User: One phenylalanine stands out on this target, a DUF5085 family protein from Cohnella: it sits at the end of a helix, and several side chains of a nanobody gather around it. Here are the two chains I want to discuss.
Target sequence: MKEVNGIAQLGEIIDYKNKITELILSDADLCKALYYSENNFLDQPEISDSALLLYSKVFPYLFVPKVETVPSTFLTVSAGGYSKVHDVYHSGLIIIRIFTHRDLHRTSYEYTRTDYVMRKMDGFLSNAKGFGIGRLQFNEMNPLTVNEDYQGVYLQYKCVDFN
Starting nanobody: QVQLVESGGGLVQPGGSLRLSCAASGFTLRKVIMSWVRQAPGEGFEWVSSIFRTGGTFDGDSAKGRFTTSRDDAKNTLYLQMSNLQPEDTGVYYCATTRIRNGLPQYGSWGQGTQVTVSS

The predicted pose of the binder on its target:
Amino acid sequence: MKEVNGIAQLGEIIDYKNKITELILSDADLCKALYYSENNFLDQPEISDSALLLYSKVFPYLFVPKVETVPSTFLTVSAGGYSKVHDVYHSGLIIIRIFTHRDLHRTSYEYTRTDYVMRKMDGFLSNAKGFGIGRLQFNEMNPLTVNEDYQGVYLQYKCVDFN
Amino acid sequence: QVQLVESGGGLVQPGGSLRLSCAASGFTLRKVIMSWVRQAPGEGFEWVSSIFRTGGTFDGDSAKGRFTTSRDDAKNTLYLQMSNLQPEDTGVYYCATTRIRNGLPQYGSWGQGTQVTVSS
Repeated sequence: MKEVNGIAQLGEIIDYKNKITELILSDADLCKALYYSENNFLDQPEISDSALLLYSKVFPYLFVPKVETVPSTFLTVSAGGYSKVHDVYHSGLIIIRIFTHRDLHRTSYEYTRTDYVMRKMDGFLSNAKGFGIGRLQFNEMNPLTVNEDYQGVYLQYKCVDFN
Repeated sequence: QVQLVESGGGLVQPGGSLRLSCAASGFTLRKVIMSWVRQAPGEGFEWVSSIFRTGGTFDGDSAKGRFTTSRDDAKNTLYLQMSNLQPEDTGVYYCATTRIRNGLPQYGSWGQGTQVTVSS
């Protein structure tokens, strides 16, 4: 269980990114948090076509907004953390970045928009058994500053499916 | 009117194969998440697999390596190809429309189910 084949893990990471992106776009309340700028986003109507969020709010790569970008909350899914550990094995990570425009953090709820999105992401990634995503093991969470206008967090999960 | 009709169940020997079908009408399968769910005698429902709008699939532990979910968009039909069947796979298999809430599947419309029996 300690050995990781870089080729097999690379293909698995790509598959995980795709599956995680699909899950994000399929969660109605998470999509509301990304789509609506209103501070009471959960009270807004369900989005009829969440595919609109792909490459506009949800990015399967390291997106960075430009100055003229409409204030939003963004969610990126990327891979990283390939490393050699004692020359024995390599590991890989799924990296989730959640960052929100400075004007959109405050909500009508008892939590920030970034905290809401983070809780939703951790909830289904930590409990991925409910939907058959392999085993993703929580690794770390830290604050993230993208630029003066965008702050948030990143989450890292290890891919632990080595059978 | 949304309608789902499962078929293809039957009696099969251990190690055998079976292909289940789920014909959909009243909506386009490609536009929703679809799931296969089964119920063994005297047990609750067990999620088997799901296929997302993009064609990507998610499989439960019981299905990994043995079952393949697919979709024929032209026929608006969902399939479950089962191989290496064992007695514990016996049960009624349903297809269902699926939405994701709080990271968990919520099932909407269901078919009537099709019986799969694996015995020697």
Which residue is that, and what surrounds it?

Expert: It is F131 of the target, numbering each chain sequentially. In the starting model, the binder's W47, F58, I100 and P105 all pack against it. Next to this greasy patch, the binder's F52 sits over the target's E22, L23 and S26, T54 hydrogen-bonds to E22, and the CDR3 loop reaches D27 and K120. Nobody has measured binding here: both the structures and the effects we'll discuss come from a structure prediction model.

User: Take the I33M+G56F+I100F+L104R mutant. Is it likely to strengthen binding?

Expert: No, the prediction is that it weakens it. I100 packs on the target's S26, D27 and F131, while I33, G56 and L104 make only marginal contacts with S26, E22 and N127. The mutant gets no reliable placement, so its new contacts are unknown. Three of the changes add bulk and one adds a charge, but nothing here separates their effects. The parent sequence stays as it was.

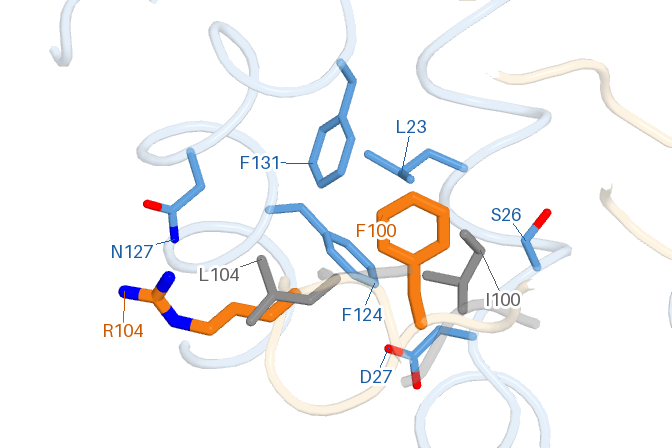
I100F and L104R near target residues S26, D27, F124, N127 and F131; old side chains are gray, new ones orange and the target's residues blue. These views use one predicted model apiece and draw its polar contacts as dashes; a bond that most other predictions lack is treated as absent in the text.

User: True or false: with I100R alone, the binder no longer binds the target as well as the parent sequence.

Expert: True, it is predicted to bind less well. I100 is the CDR3 residue lying on S26, D27 and F131 of the target. Arginine there leaves the model unsure how the chains fit together. A likely reason is that a long, charged side chain is a poor substitute for a greasy one against F131, even with the acidic D27 nearby. I100 stays.

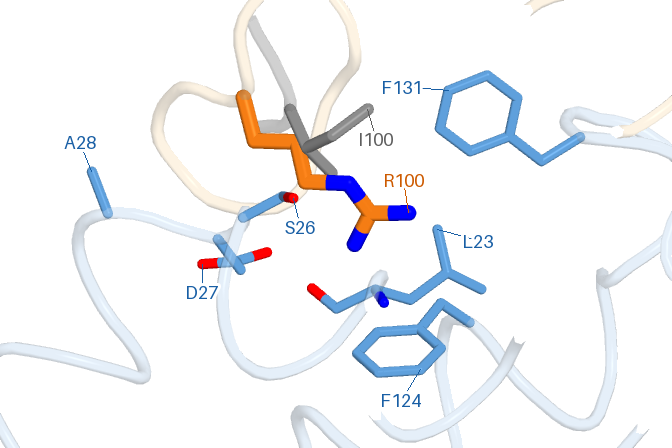
I100R laid onto the earlier pose, beside target residues S26, D27, F124 and F131.

User: Next, G103Q, also in CDR3. Up, down, or flat for binding?

Expert: Up, by prediction. G103 has no side chain to offer and holds the target's D27 through its backbone. Q103 hydrogen-bonds to D27 with its side chain and also packs on G123 and F124. There are costs: N102 loses its hydrogen bonds to D27 and K120, and I100 moves from F131 to F124. The gain probably comes from a long polar side chain filling space that glycine leaves empty. Q103 joins the parent sequence.

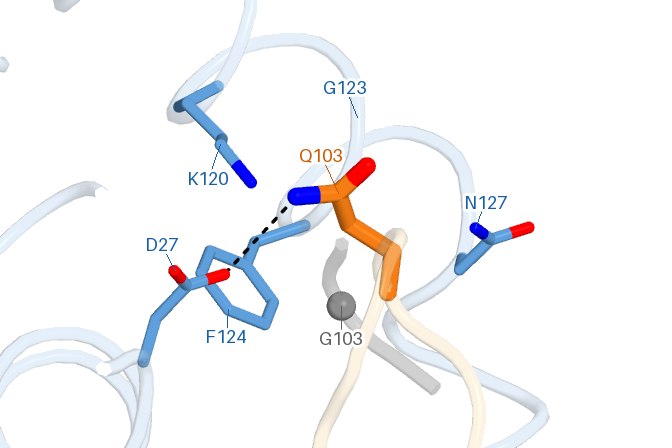
G103Q beside target residues D27, K120, G123 and F124.

User: With Q103 in place, is F52S likely to strengthen binding?

Expert: No, it probably weakens it, and by a lot. F52, in CDR2, covers the target's E22, L23 and S26. With serine there, the model finds no dependable arrangement. Serine is small and polar, so the likely problem is the loss of greasy bulk over L23. F52 is kept.

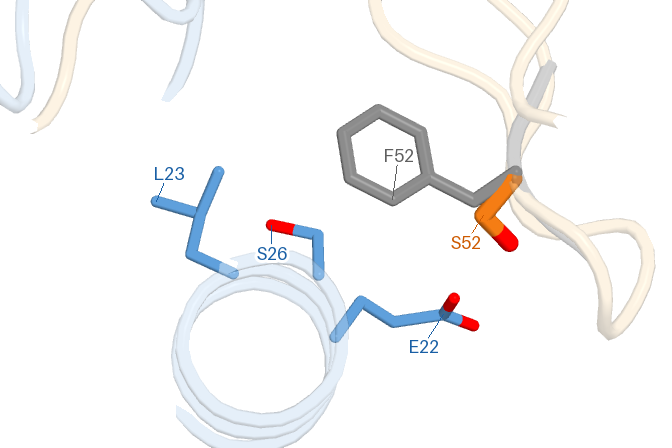
F52S laid onto the earlier pose, over target residues E22, L23 and S26.

User: True or false: with T54N, the binder no longer binds as well as the parent sequence.

Expert: True; the model expects weaker binding. T54 both touches the target's E22 and hydrogen-bonds to it. N54 still rests on E22 but no longer makes that bond, and Q103 loses its own bond to D27. Asparagine is polar too, so polarity alone doesn't seem to be enough at this spot; the bond to E22 may be what matters. T54 stays.

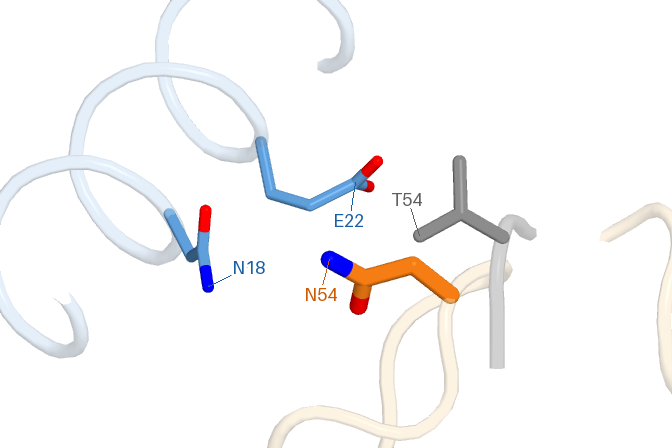
T54N beside target residues N18 and E22.

User: Now Q103E, which puts a negative charge where the glutamine was. Up, down, or flat?

Expert: Flat, as far as the model can tell. Q103 hydrogen-bonds to the target's D27 and packs on G123 and F124. E103 keeps that packing and forms a salt bridge with K120, but it also brings a negative charge close to D27, which is negative as well. Elsewhere, the binder's K64 loses a hydrogen bond to the backbone of G132. The attraction to K120 and the repulsion from D27 may roughly cancel. The parent sequence keeps Q103.

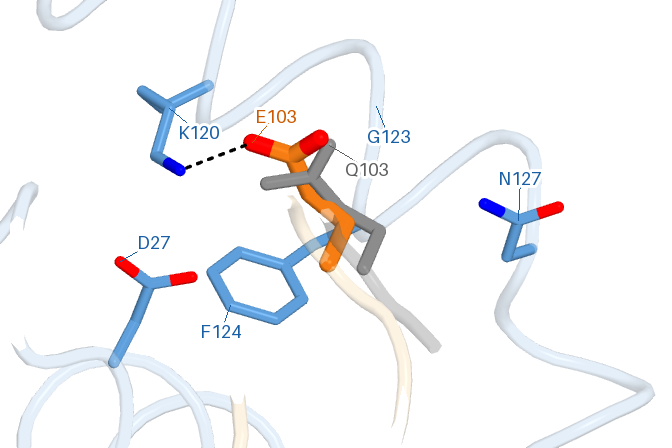
Q103E beside target residues D27, K120, G123 and F124.

User: Is N102S, one position earlier, likely to strengthen binding?

Expert: No, the prediction is a large loss. That is hard to read from the contacts, because in the current parent sequence N102 only grazes the target's K120. The serine mutant has no trustworthy pose to compare. Whatever N102 contributes, it doesn't appear to be a strong direct contact. It remains asparagine.

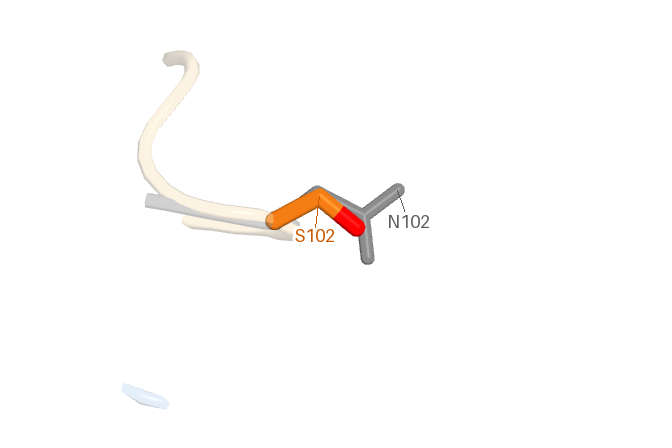
N102S in CDR3, with no target residue close enough to be drawn.

User: True or false: the T57V mutant no longer binds as well as the parent sequence.

Expert: True, it is predicted to bind less well. T57 makes only slight contact with the target's K19, and V57 does the same. The one recorded difference is that K64 of the binder stops packing on G132. Valine is about the size of threonine but lacks its hydroxyl, so lost polarity may play a part, though the contacts don't show how. T57 stays.

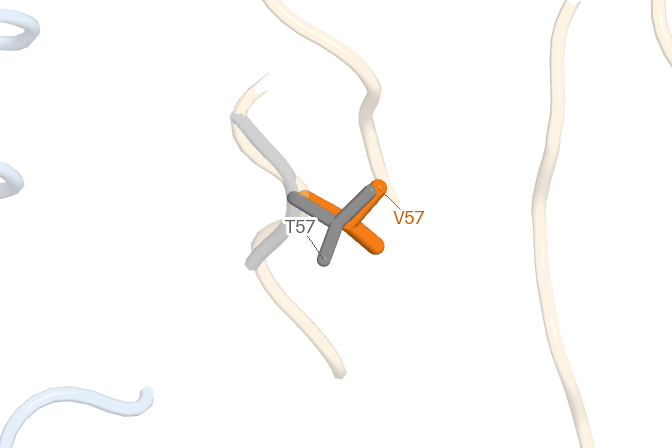
T57V in CDR2, with no target residue close enough to be drawn.

User: And G56I, just beside it: up, down, or flat?

Expert: Up, according to the model. G56 hardly meets the target's E22, whereas I56 packs against it. P105 also regains its contact with F131. Glycine has no side chain, so the simplest inference is that isoleucine adds contact surface where there was almost none. I56 is carried forward, alongside Q103.

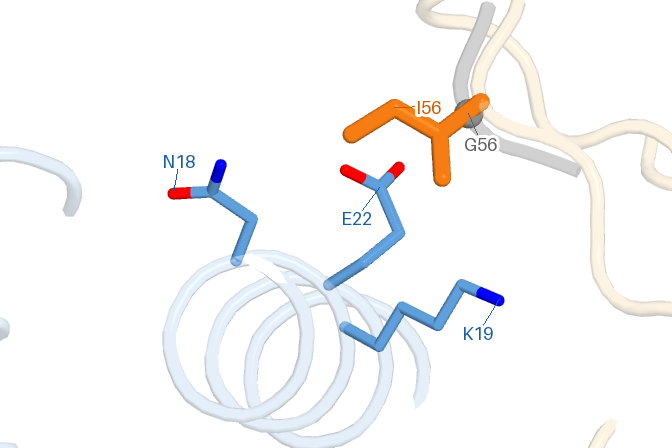
G56I beside target residues N18, K19 and E22.

User: Now four changes at once: T54A+D59N+R99K+I100D. Is this mutant likely to strengthen binding?

Expert: No, it probably weakens binding badly. In the parent sequence T54 bonds to the target's E22, R99 forms a salt bridge with E46, I100 packs on S26 and F124, and D59 just brushes G132. The mutant has no reliable pose. Alanine can't replace the threonine's side-chain hydrogen bond, and aspartate puts a charge in a greasy spot near the acidic D27. Either could hurt, but the combination can't say which does. None of the four is kept.

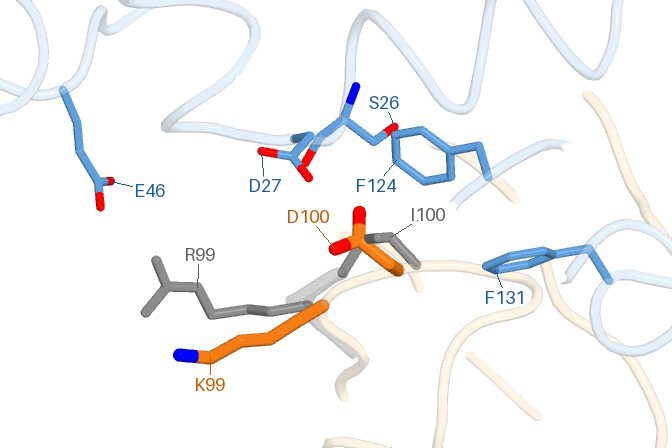
I100D and R99K laid onto the earlier pose, near target residues S26, D27, E46, F124 and F131.

User: True or false: with R53K+F58L+D59Y+R99I, the binder no longer binds as well as the parent sequence.

Expert: True, and the predicted drop is large. F58 has the broadest contact of the four, touching the target's K19, E22, L23, F131 and I133. R99 pairs with E46, while R53 and D59 are peripheral, near E22 and S50 and near G132. The model can't place this mutant with confidence either. Losing the aromatic ring and the charge pair are both plausible causes, but they can't be separated here. The parent sequence is unchanged.

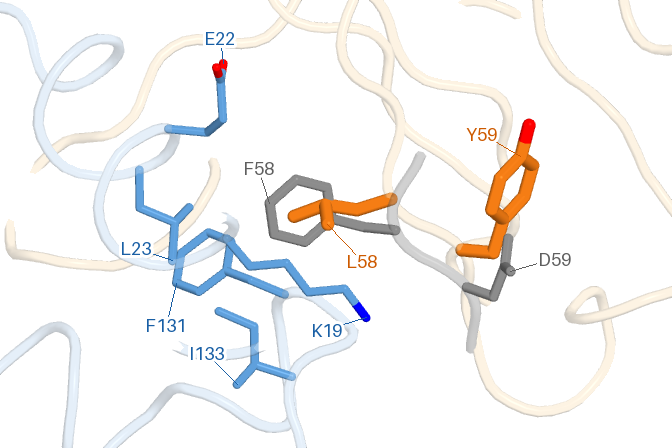
F58L and D59Y near target residues K19, E22, L23, F131 and I133.

User: Back to position 100 with a gentler swap, I100L. Up, down, or flat?

Expert: Flat, by prediction. I100 packs on S26 and F124 of the target. L100 leaves F124 but packs on S26, D27 and F131, and its backbone hydrogen-bonds with the backbone of A28. I56 also picks up K19, while Q103 loses its bond to D27. Both residues are greasy and the same size, which probably explains why the gains and losses balance. I100 is retained.

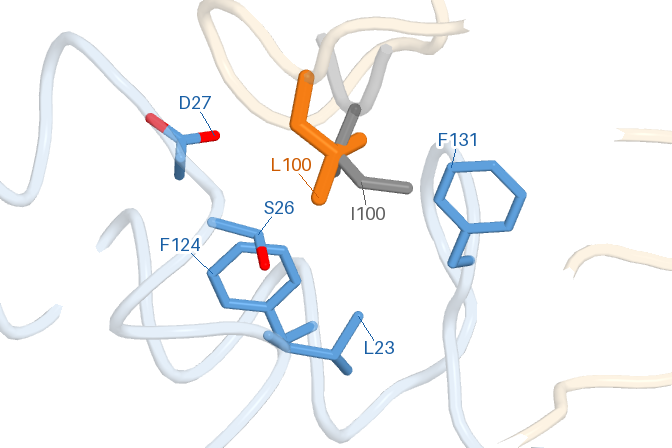
I100L beside target residues S26, D27, F124 and F131.

User: F58L by itself, then. Is it likely to strengthen binding?

Expert: No, it probably weakens it. L58 still packs on the target's K19, L23 and F131 but gives up E22 and I133. R101 gains a salt bridge with E46, which evidently doesn't make up the difference in the model. Leucine is greasy but smaller and not aromatic, so reduced coverage is the likely reason. F58 stays.

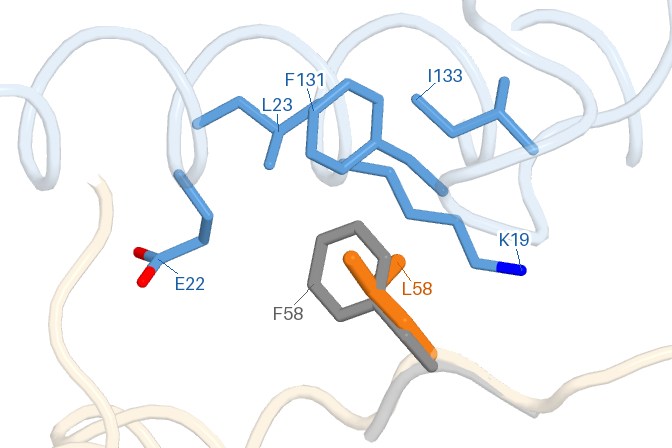
F58L beside target residues K19, E22, L23, F131 and I133.

User: True or false: the I56T+T57Y+R99S+I100F mutant no longer binds as well as the parent sequence.

Expert: True; binding is predicted to be much weaker. The parent sequence has I56 on the target's E22, T57 lightly touching K19, R99 paired with E46, and I100 on S26 and F124. No confident arrangement emerges for the mutant. Serine can't form R99's salt bridge and threonine is less greasy than isoleucine, but the four changes came together, so the blame stays shared. All four are dropped.

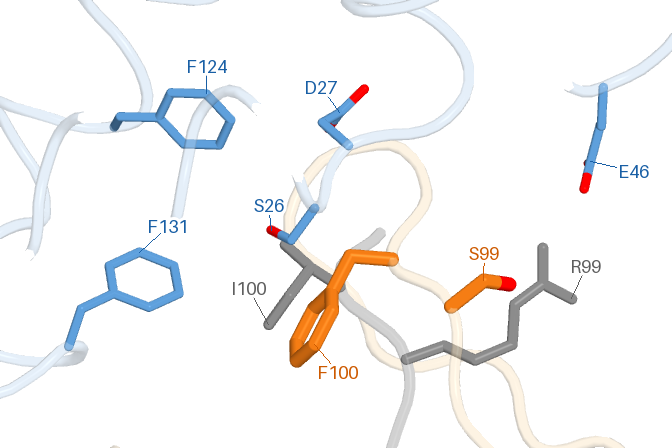
I100F and R99S near target residues S26, D27, E46, F124 and F131.

User: F52L keeps position 52 greasy. Up, down, or flat?

Expert: Down, and steeply, in the model's estimate. F52 covers the target's E22, L23 and S26, and with leucine there the predicted pose is no longer dependable. Since leucine is greasy too, greasiness alone seems insufficient; the size or aromatic character of phenylalanine probably matters. F52 stays.

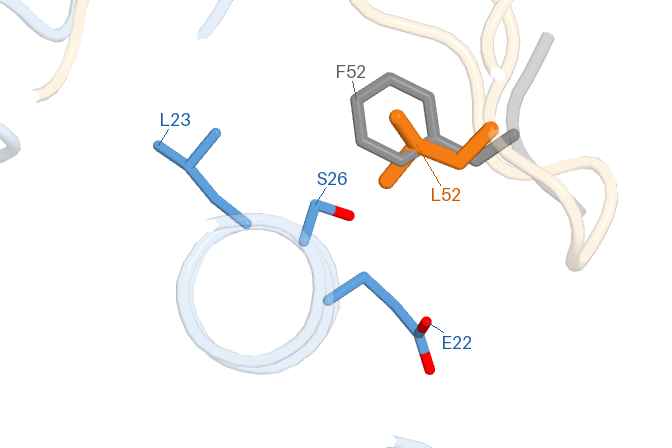
F52L over target residues E22, L23 and S26.

User: Is R101P likely to strengthen binding, given that it sits in the middle of CDR3?

Expert: No, weaker binding is the prediction. Neither R101 nor P101 holds a steady contact with the target, so the effect looks indirect. I100 loses F124, P105 loses F131, and Q103 trades its bond to D27 for one to the backbone of K120. Proline is rigid, so it may be shifting the loop that carries these neighbors. R101 remains.

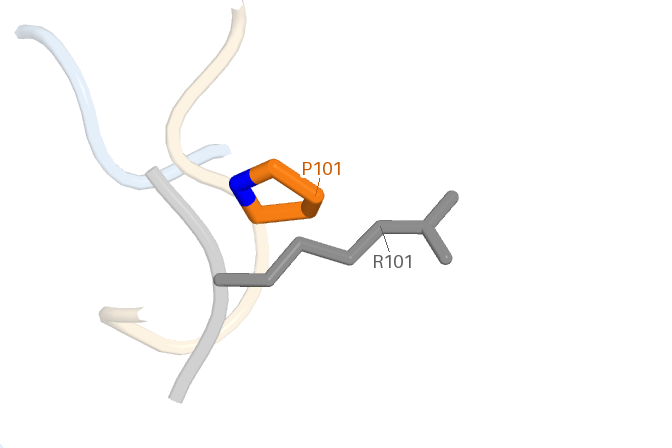
R101P in CDR3, with no target residue close enough to be drawn.

User: True or false: with R30S+T54S+R99K+P105L, the binder no longer binds as well as the parent sequence.

Expert: False; it is predicted to bind much better. S54 holds the target's E22 twice, through its backbone and its side chain, where T54 made one hydrogen bond and packed on it. L105 stays on F131 as P105 did, and I100 adds L23. K99 loses the salt bridge R99 had with E46, and position 30 has no steady contact before or after. The doubled hold on E22 may help, but no mutant tests these changes separately, so the credit stays with the group. All four enter the parent sequence.

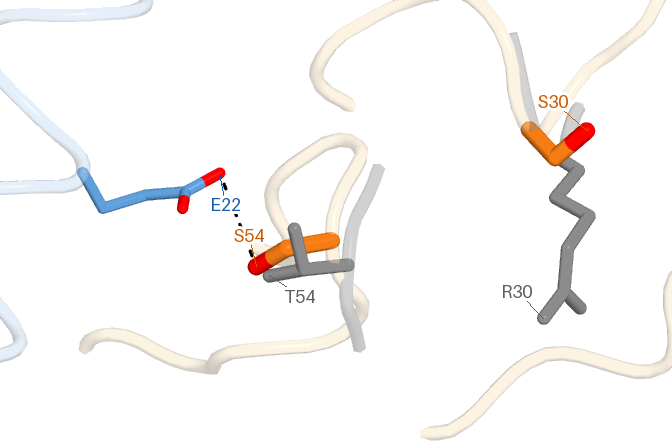
T54S and R30S, with target residue E22.

User: And N102D in that new parent sequence: up, down, or flat?

Expert: Flat, by prediction. Neither N102 nor D102 makes a steady contact with the target. The two side chains are almost the same size, and with no close partner the added charge seems to have little effect. The parent sequence keeps N102.

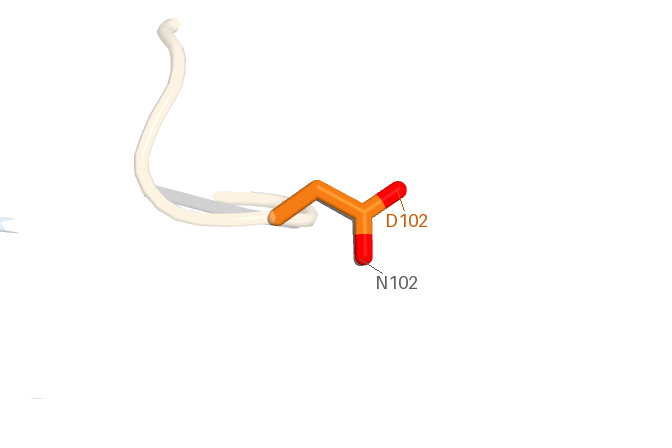
N102D in CDR3, with no target residue close enough to be drawn.

User: So which sequence comes out best overall?

Expert: The one carrying R30S, T54S, G56I, R99K, G103Q and P105L. It is predicted to bind far better than the starting nanobody, and its modelled interface is confident.
Best predicted design: QVQLVESGGGLVQPGGSLRLSCAASGFTLSKVIMSWVRQAPGEGFEWVSSIFRSGITFDGDSAKGRFTTSRDDAKNTLYLQMSNLQPEDTGVYYCATTKIRNQLLQYGSWGQGTQVTVSS

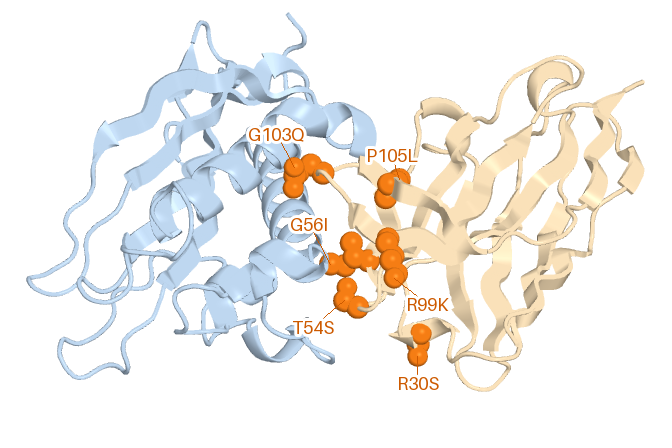
The whole complex, target in pale blue and binder in pale orange, with the side chains that differ from the start shown as orange spheres.

User: What does this target want from a binder, then?

Expert: The predictions favor a greasy core with polar contacts around it. At 52 and 58, keep phenylalanine. F52 covers E22, L23 and S26 of the target, and F58 spans K19 to I133; leucine is predicted to cost binding at both, heavily at 52, where serine does the same. W47, never varied, and L105 complete the cover over F131.

Position 100 wants a medium-sized greasy side chain: isoleucine and leucine come out equal, arginine worse. Phenylalanine and aspartate appear only in losing combinations, so they are doubtful rather than excluded.

Around that core, position 103 wants a long polar side chain that reaches D27, G123 and F124. Glutamine beats glycine, and glutamate matches glutamine by gaining K120 while crowding D27. Position 54 should hydrogen-bond to E22. Threonine does, asparagine doesn't and fares worse, and serine does so twice, though its benefit was only seen alongside other changes. At 56, isoleucine improves on glycine by packing on E22.

Some positions matter without much direct contact. Serine at 102, valine at 57 and proline at 101 are all predicted to hurt, while aspartate at 102 is tolerated. The salt bridge from R99 to E46 looks dispensable, since the best design lacks it, but R99K was never tested alone.

What to avoid, then, is shrinking the phenylalanines, putting arginine at 100, or stiffening CDR3 with proline at 101. All of this is what the model favors, and whether any of these nanobodies really binds is still unknown.